Mutating an antibody Fv against a universal stress protein

The surface this antibody covers on a universal stress protein from Planococcaceae spans several strands and the helices and loops beside them. It mixes hydrophobic side chains with glutamates and lysines. All structures and outcomes here are model predictions, and experiments might show otherwise.

The target: MYKKILVAVDGSENSKRAGKHAAHLAAISKDTEVTVVYVSDFDEDSQEKVHDGGQLEFELSRKKKMQSIREQLELNETFYKIEVMHGRPAPVIIEMANEGEFDLVVIGSRGLNPVSKILLGGVSQKVVNHSHCPVLVVK

The starting antibody: VH: EVQLQQSGPELVKPGASVKVSCKASGYTFRVFRMYWVKQNHGESLEWIAYIEPYSGFTFYNQKFQGKATVTLDKSSSTAFMHLNSLTSEDSAVYYCARRSFNKFFWGQGTLVTVSA VL: QAVVTQESALTTSPGETVTLTCRSSTGAIRAGDLANWVQEKPDHLFSGLIGVTGNRNPGVPARFSGSLTGDKAVLTITGAQTEDEAIYFCALDYDDTLVFGGGTKLTVL

This is the structural model for those sequences.
Amino acid sequence: MYKKILVAVDGSENSKRAGKHAAHLAAISKDTEVTVVYVSDFDEDSQEKVHDGGQLEFELSRKKKMQSIREQLELNETFYKIEVMHGRPAPVIIEMANEGEFDLVVIGSRGLNPVSKILLGGVSQKVVNHSHCPVLVVK
Amino acid sequence: EVQLQQSGPELVKPGASVKVSCKASGYTFRVFRMYWVKQNHGESLEWIAYIEPYSGFTFYNQKFQGKATVTLDKSSSTAFMHLNSLTSEDSAVYYCARRSFNKFFWGQGTLVTVSA
Amino acid sequence: QAVVTQESALTTSPGETVTLTCRSSTGAIRAGDLANWVQEKPDHLFSGLIGVTGNRNPGVPARFSGSLTGDKAVLTITGAQTEDEAIYFCALDYDDTLVFGGGTKLTVL
């Protein structure tokens, strides 16, 4: 059914469940590929560079946050790739979704720092409002 | 169609600086990294740095820290690489290259010649 | 630091199938290493062939195919043509770095 799925992860429980759903949808067809996007916060105004020591810690934390979806995709033998981006999550995810020819975007309803009882976090709300393709929001 | 158009050849003296440009066209210059690559005299390729157009995030090969500085102008969809304190060892062809999803595009190259 | 190894030279004939390989010193090449292939023709004329594993760039002939086989990334030219005579580089993207092989000089006689 879907040929190209974009799933956004940030290590939150919602994003892990989003990854699981994306993996299940991709398992339906051998022709489906999954792009996993992880957006690391970056202050454009500071323009700070990454040093080697900070790079190692960053890589280890990133790998752990994506471990769940990578394991699921490999178990299902799904063709996938991981895109690590820097910037603000919502704008980056929206630009990827609209520049790519994705059939579906999958995202958790809230991120790492949920705000009280808001049903959709700021990132998921913006992605739903600005994505050109269908968005699956996973609670 | 994606195109990366680089600035023309540079002939400069030792100790000078040079700025190479790479203008992207054919799709939105927004998200994916622009790499800078050096082709050495022996034809080997070596990455220098990358810049992410949307955020301005940069990352450098340690070998080129202090030698190269990459910047970008979002309004013109143009990335720049500045090389300082040039020596004859900096004489090379310099490429910009960009991966966009499953595709990888290259500029035509910019010859930099450092000569007394 | 990773070392990417390719055959230094290969010779084939028009119409034949030739396979170029790319190996990493850090282990088996995986989908996430984003193996890509670039063709260099005379006067430093670079053209991207394969952007990720087996995904051809626009306009690249179907005779070029990429795959991951065993521990290696592989570029296969099915039915080589004289115009395919070039240097072929493979590159791996290790998240924040791009590591190139030494290039394979393909001769088509």

Numbering is sequential along each chain. Antibody residues are marked heavy or light, and all others belong to the target. Each variant is built on and compared with the baseline, the best design so far.

Q: What does heavy Phe57→Leu do in CDR-H2?

A: It scores far below the baseline. The original ring rests against target Phe42 and His86, and leucine may be a poor substitute beside these aromatic partners. The variant cannot be placed reliably, so its contacts are unknown.

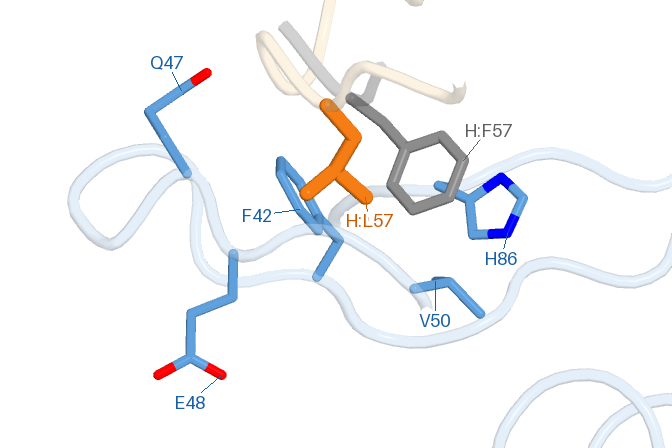
Heavy Phe57→Leu is laid onto the earlier pose near Phe42 and His86, with the old side chain gray, the new one orange and target residues blue. Dashes in these pictures mark polar contacts in a single prediction; the text goes by what most predictions agree on, which may be fewer bonds.

Q: What about light Gly54→Arg in CDR-L2?

A: The modelled interaction gets stronger, and this becomes the baseline. Glycine has no steady partner, whereas arginine hydrogen-bonds to the Lys30 backbone, forms a salt bridge with Glu33 and lies against Phe79. Its length and positive charge seem to suit this spot.

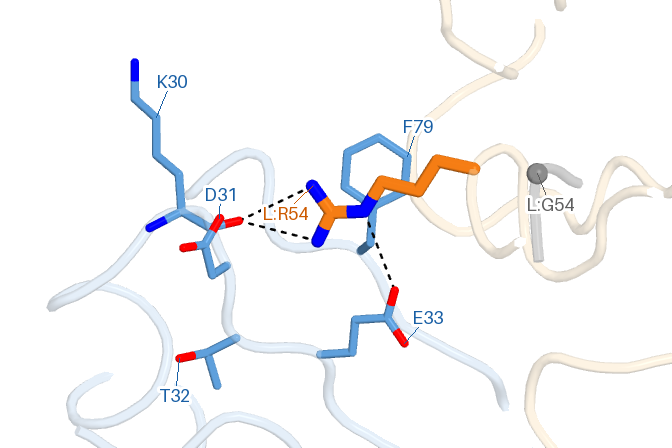
Light Gly54→Arg appears with target Lys30, Glu33 and Phe79.

Q: How does heavy Ser55→Tyr + light Gly32→Ser fare?

A: Computed binding goes down. The tyrosine packs against Phe42 and His86 but gives up a hydrogen bond to the His86 backbone, as does nearby heavy Glu52. Those losses may outweigh the new CDR-L1 serine's bond to Glu74 and contact with Tyr80, though neither mutation is tested alone.

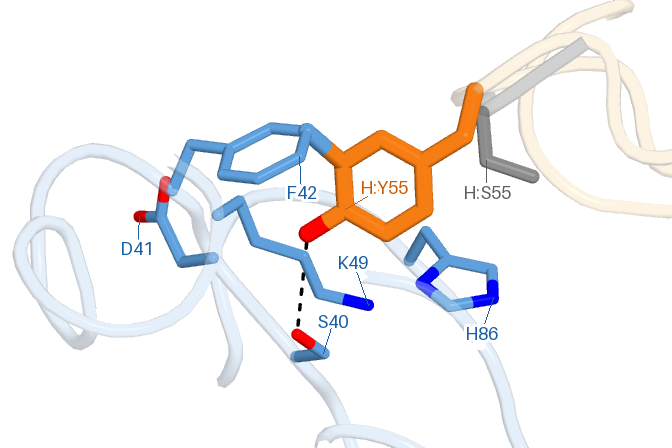
Heavy Ser55→Tyr is shown near Phe42 and His86, with the old binder laid onto the new pose.

Q: What follows from heavy Glu52→Gly + heavy Gly56→Leu, both in CDR-H2?

A: The pair is predicted to impair binding severely. The glutamate lies against Met85 and His86 and hydrogen-bonds to both the backbone and side chain of His86. Glycine keeps none of this, the likely cause, while the leucine only grazes Gln47, like its predecessor.

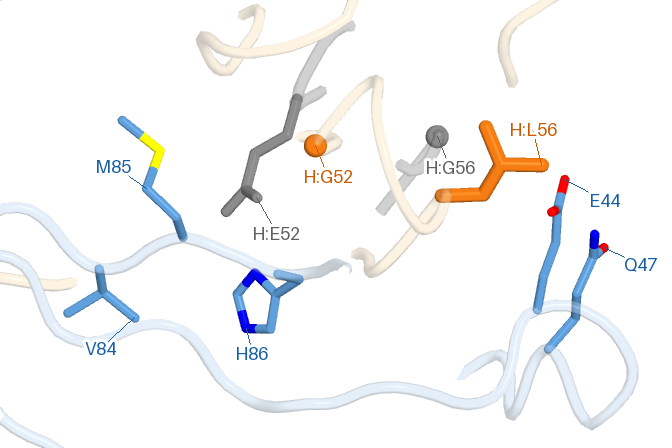
Heavy Glu52→Gly + heavy Gly56→Leu appears with Gln47, Met85 and His86.

Q: And heavy Tyr50→Phe + light Thr53→Asp?

A: This variant is inferior by the score. The heavy mutation removes a faint contact with Glu59, and the aspartate in CDR-L2 hardly reaches Phe79, where threonine packs. A carboxylate may suit that ring poorly, but the pose also shifts, blurring the cause.

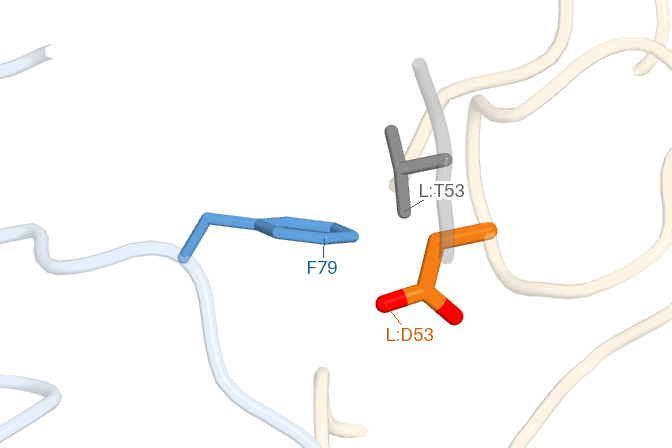
Light Thr53→Asp is drawn beside target Phe79.

Q: What happens with heavy Lys103→Phe in CDR-H3?

A: It scores about level, and the baseline stays. The lysine's salt bridge to Glu101 disappears and phenylalanine finds no steady partner, suggesting that this bridge contributes little.

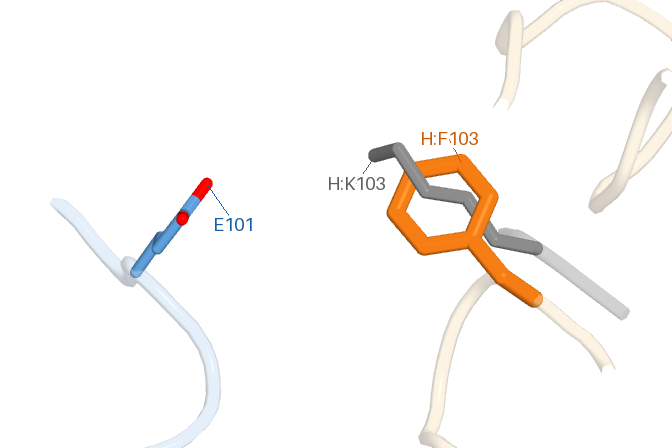
Heavy Lys103→Phe is drawn beside target Glu101.

Q: Where does heavy Tyr54→Met + light Asp95→Leu land?

A: It scores above the baseline, and both mutations carry forward. In CDR-H2, flexible methionine keeps the contacts with Pro91 and Val92 and trades Gly87 for Glu95. In CDR-L3, leucine gives up a salt bridge to Lys63 and rests against Glu59 and Lys63. Charged side chains have nonpolar stretches, which may welcome these hydrophobic neighbours, but the credit cannot be divided.

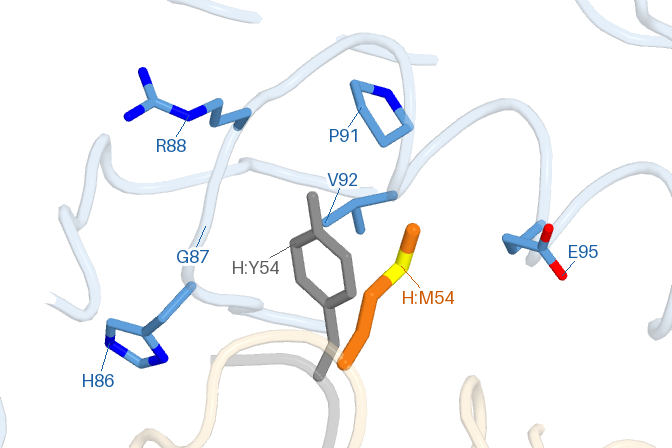
Heavy Tyr54→Met appears with Gly87, Pro91, Val92 and Glu95.

Q: What does heavy Phe57→Pro do?

A: The modelled interaction gets much weaker. Proline still touches His86 but loses Phe42, and it constrains the loop's backbone. Together with the leucine result, this suggests that the site needs a broad aromatic ring.

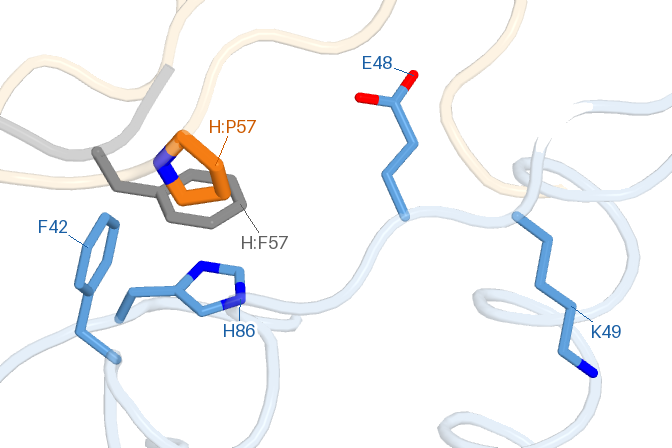
Heavy Phe57→Pro is shown with Phe42 and His86.

Q: How about heavy Arg30→Gly + light Ala31→Tyr?

A: Computed binding goes up, and both join the baseline. The CDR-H1 mutation sacrifices a salt bridge with Glu95. In CDR-L1, where alanine touches only Phe79, tyrosine spreads over Glu74, Glu77, Thr78, Phe79 and Tyr80, and its backbone hydrogen-bonds to Glu74 and the Tyr80 backbone. That wider footprint plausibly drives the gain, although it is not isolated.

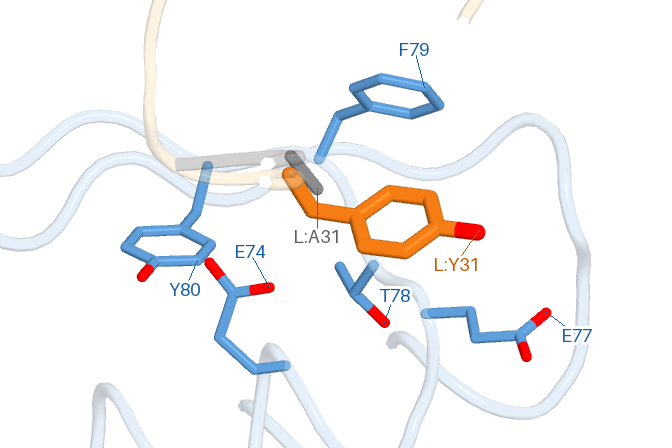
Light Ala31→Tyr appears with Glu74 and Glu77 through Tyr80.

Q: What comes of heavy Ser55→Arg + heavy Phe101→Leu?

A: The variant scores below the baseline. Arginine reaches Phe42 but loses the His86 backbone bond and brings positive charge near Arg88. In CDR-H3, leucine keeps Glu83 and Phe102 while losing Met96 and Gly100. Either change could be responsible.

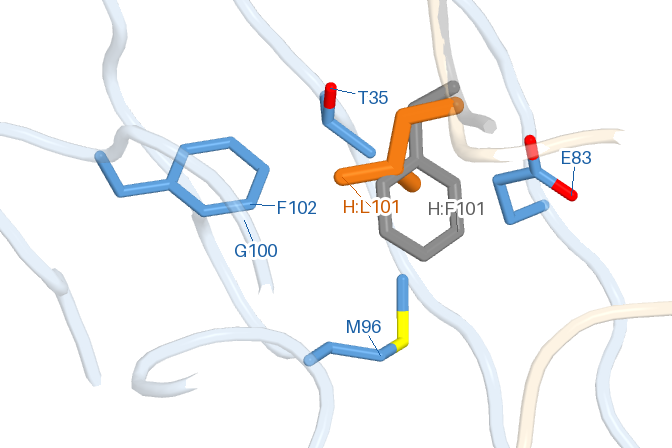
Heavy Phe101→Leu is shown with Glu83, Met96, Gly100 and Phe102.

Q: What if the pairing is heavy Phe101→Leu + light Asp96→Glu?

A: Computed binding holds about steady, and neither is kept. Leucine retains Phe102 and makes a backbone hydrogen bond to Lys81. The CDR-L3 glutamate keeps the Lys63 salt bridge and loses the one to Lys81, but escapes the like charge of Glu83. This hints that arginine is the previous variant's problem, unless the glutamate compensates here.

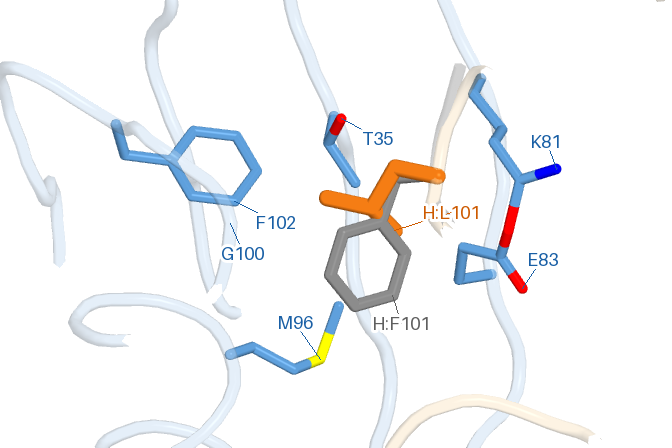
Heavy Phe101→Leu is drawn with Lys81, Met96 and Phe102.

Q: Does light Arg54→Lys change anything?

A: Hardly, by the score, so arginine stays. Lysine loses the Lys30 backbone bond but still lies against Phe79. A long, positive side chain may be enough here.

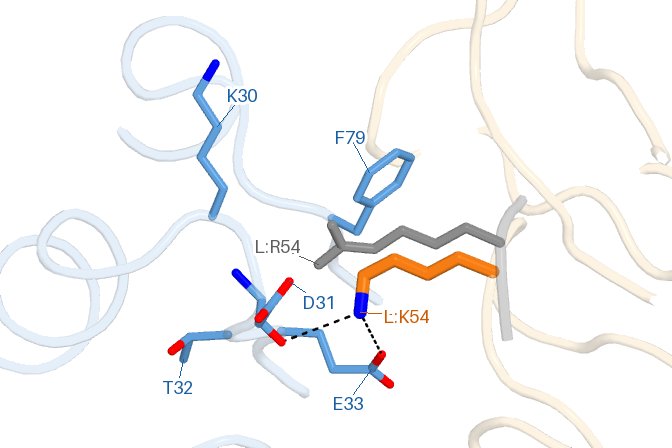
Light Arg54→Lys appears with Lys30, Glu33 and Phe79.

Q: How does heavy Phe101→Gln + light Leu95→Ile compare?

A: The modelled interaction is about as strong, and the baseline stands. Glutamine keeps Gly100 and Phe102, exchanging Glu83 and Met96 for Lys4 and a backbone bond to Lys81. Isoleucine meets Ile82 and Val84 instead of Leu56, Leu60 and Lys63. The new contacts may offset the lost ones.

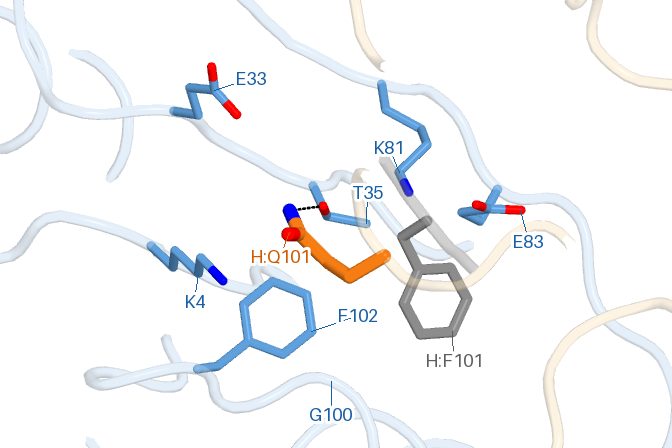
Heavy Phe101→Gln is shown with Lys4, Lys81, Gly100 and Phe102.

Q: What about heavy Ser55→Thr?

A: It roughly ties the baseline and is not adopted. Threonine preserves the His86 backbone bond and adds contact with Phe42. Tyrosine and arginine also reach Phe42 but lose that bond, so the bond seems to matter more.

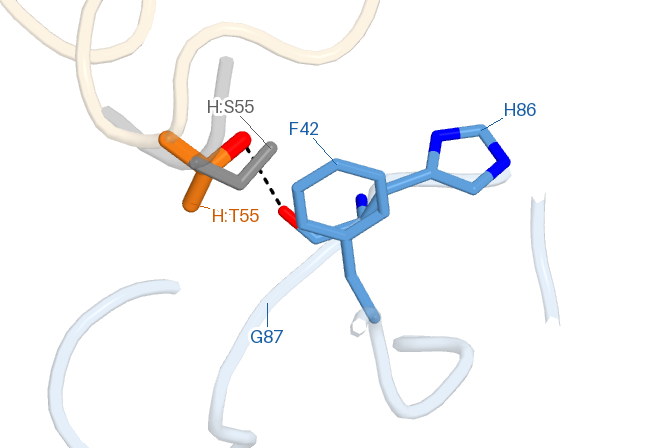
Heavy Ser55→Thr appears with Phe42, His86 and Gly87.

Q: And heavy Ser55→Thr + heavy Asn102→Asp?

A: Predicted binding is essentially unchanged, and the baseline remains. Threonine behaves as before. In CDR-H3, aspartate replaces a hydrogen bond to Glu33 with a salt bridge to Lys4, a gain that repulsion from Glu33 may cancel.

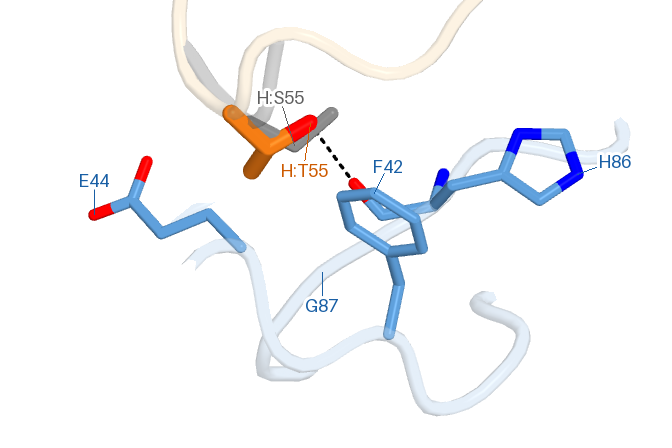
Heavy Ser55→Thr is drawn with Phe42, Glu44 and His86.

Q: What results from heavy Glu52→Ser + heavy Met54→Leu?

A: The modelled interaction gets weaker. The shorter serine loses the glutamate's hold on Met85 and His86, echoing glycine. Leucine keeps Val92 but misses Pro91 and Glu95, so both mutations may contribute.

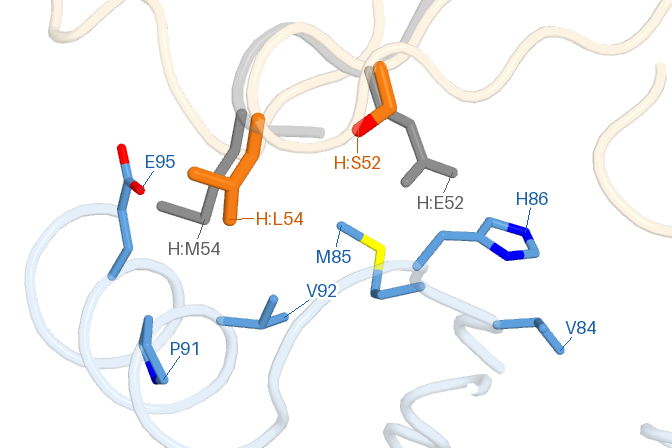
Heavy Glu52→Ser + heavy Met54→Leu appears with Met85, His86, Pro91, Val92 and Glu95.

The best design carries heavy Arg30→Gly + heavy Tyr54→Met + light Ala31→Tyr + light Gly54→Arg + light Asp95→Leu. It scores far above the start, and its interface is predicted with moderate confidence.

Its sequence: VH: EVQLQQSGPELVKPGASVKVSCKASGYTFGVFRMYWVKQNHGESLEWIAYIEPMSGFTFYNQKFQGKATVTLDKSSSTAFMHLNSLTSEDSAVYYCARRSFNKFFWGQGTLVTVSA VL: QAVVTQESALTTSPGETVTLTCRSSTGAIRYGDLANWVQEKPDHLFSGLIGVTRNRNPGVPARFSGSLTGDKAVLTITGAQTEDEAIYFCALDYLDTLVFGGGTKLTVL

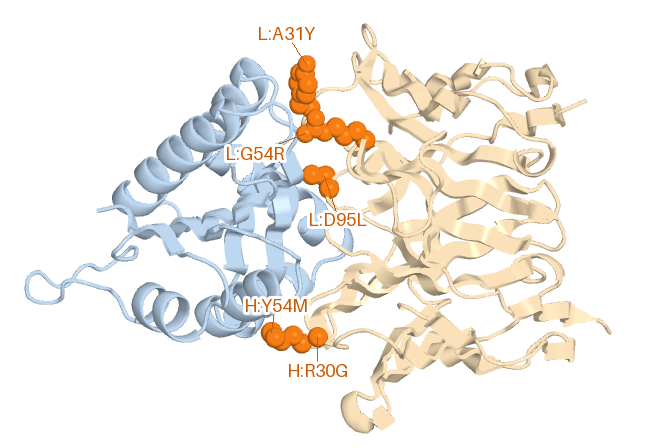
The final complex shows the target in pale blue, the binder in pale orange and the mutated side chains as orange spheres.

The predictions favor a binder anchored around target His86, with an aromatic ring at heavy 57, a hydrogen-bonding glutamate at heavy 52 and a small hydroxyl side chain at heavy 55. Around Phe79, they favor a long positive residue at light 54 and probably tyrosine at light 31. Methionine at heavy 54 and an aliphatic residue at light 95 also appear suitable, though that evidence comes from paired mutations. Heavy 101 to 103 seem more tolerant.

The same predictions argue against removing the ring at heavy 57 and, less directly, against shortening heavy 52, putting a bulky residue at heavy 55 or placing an acid at light 53 beside Phe79.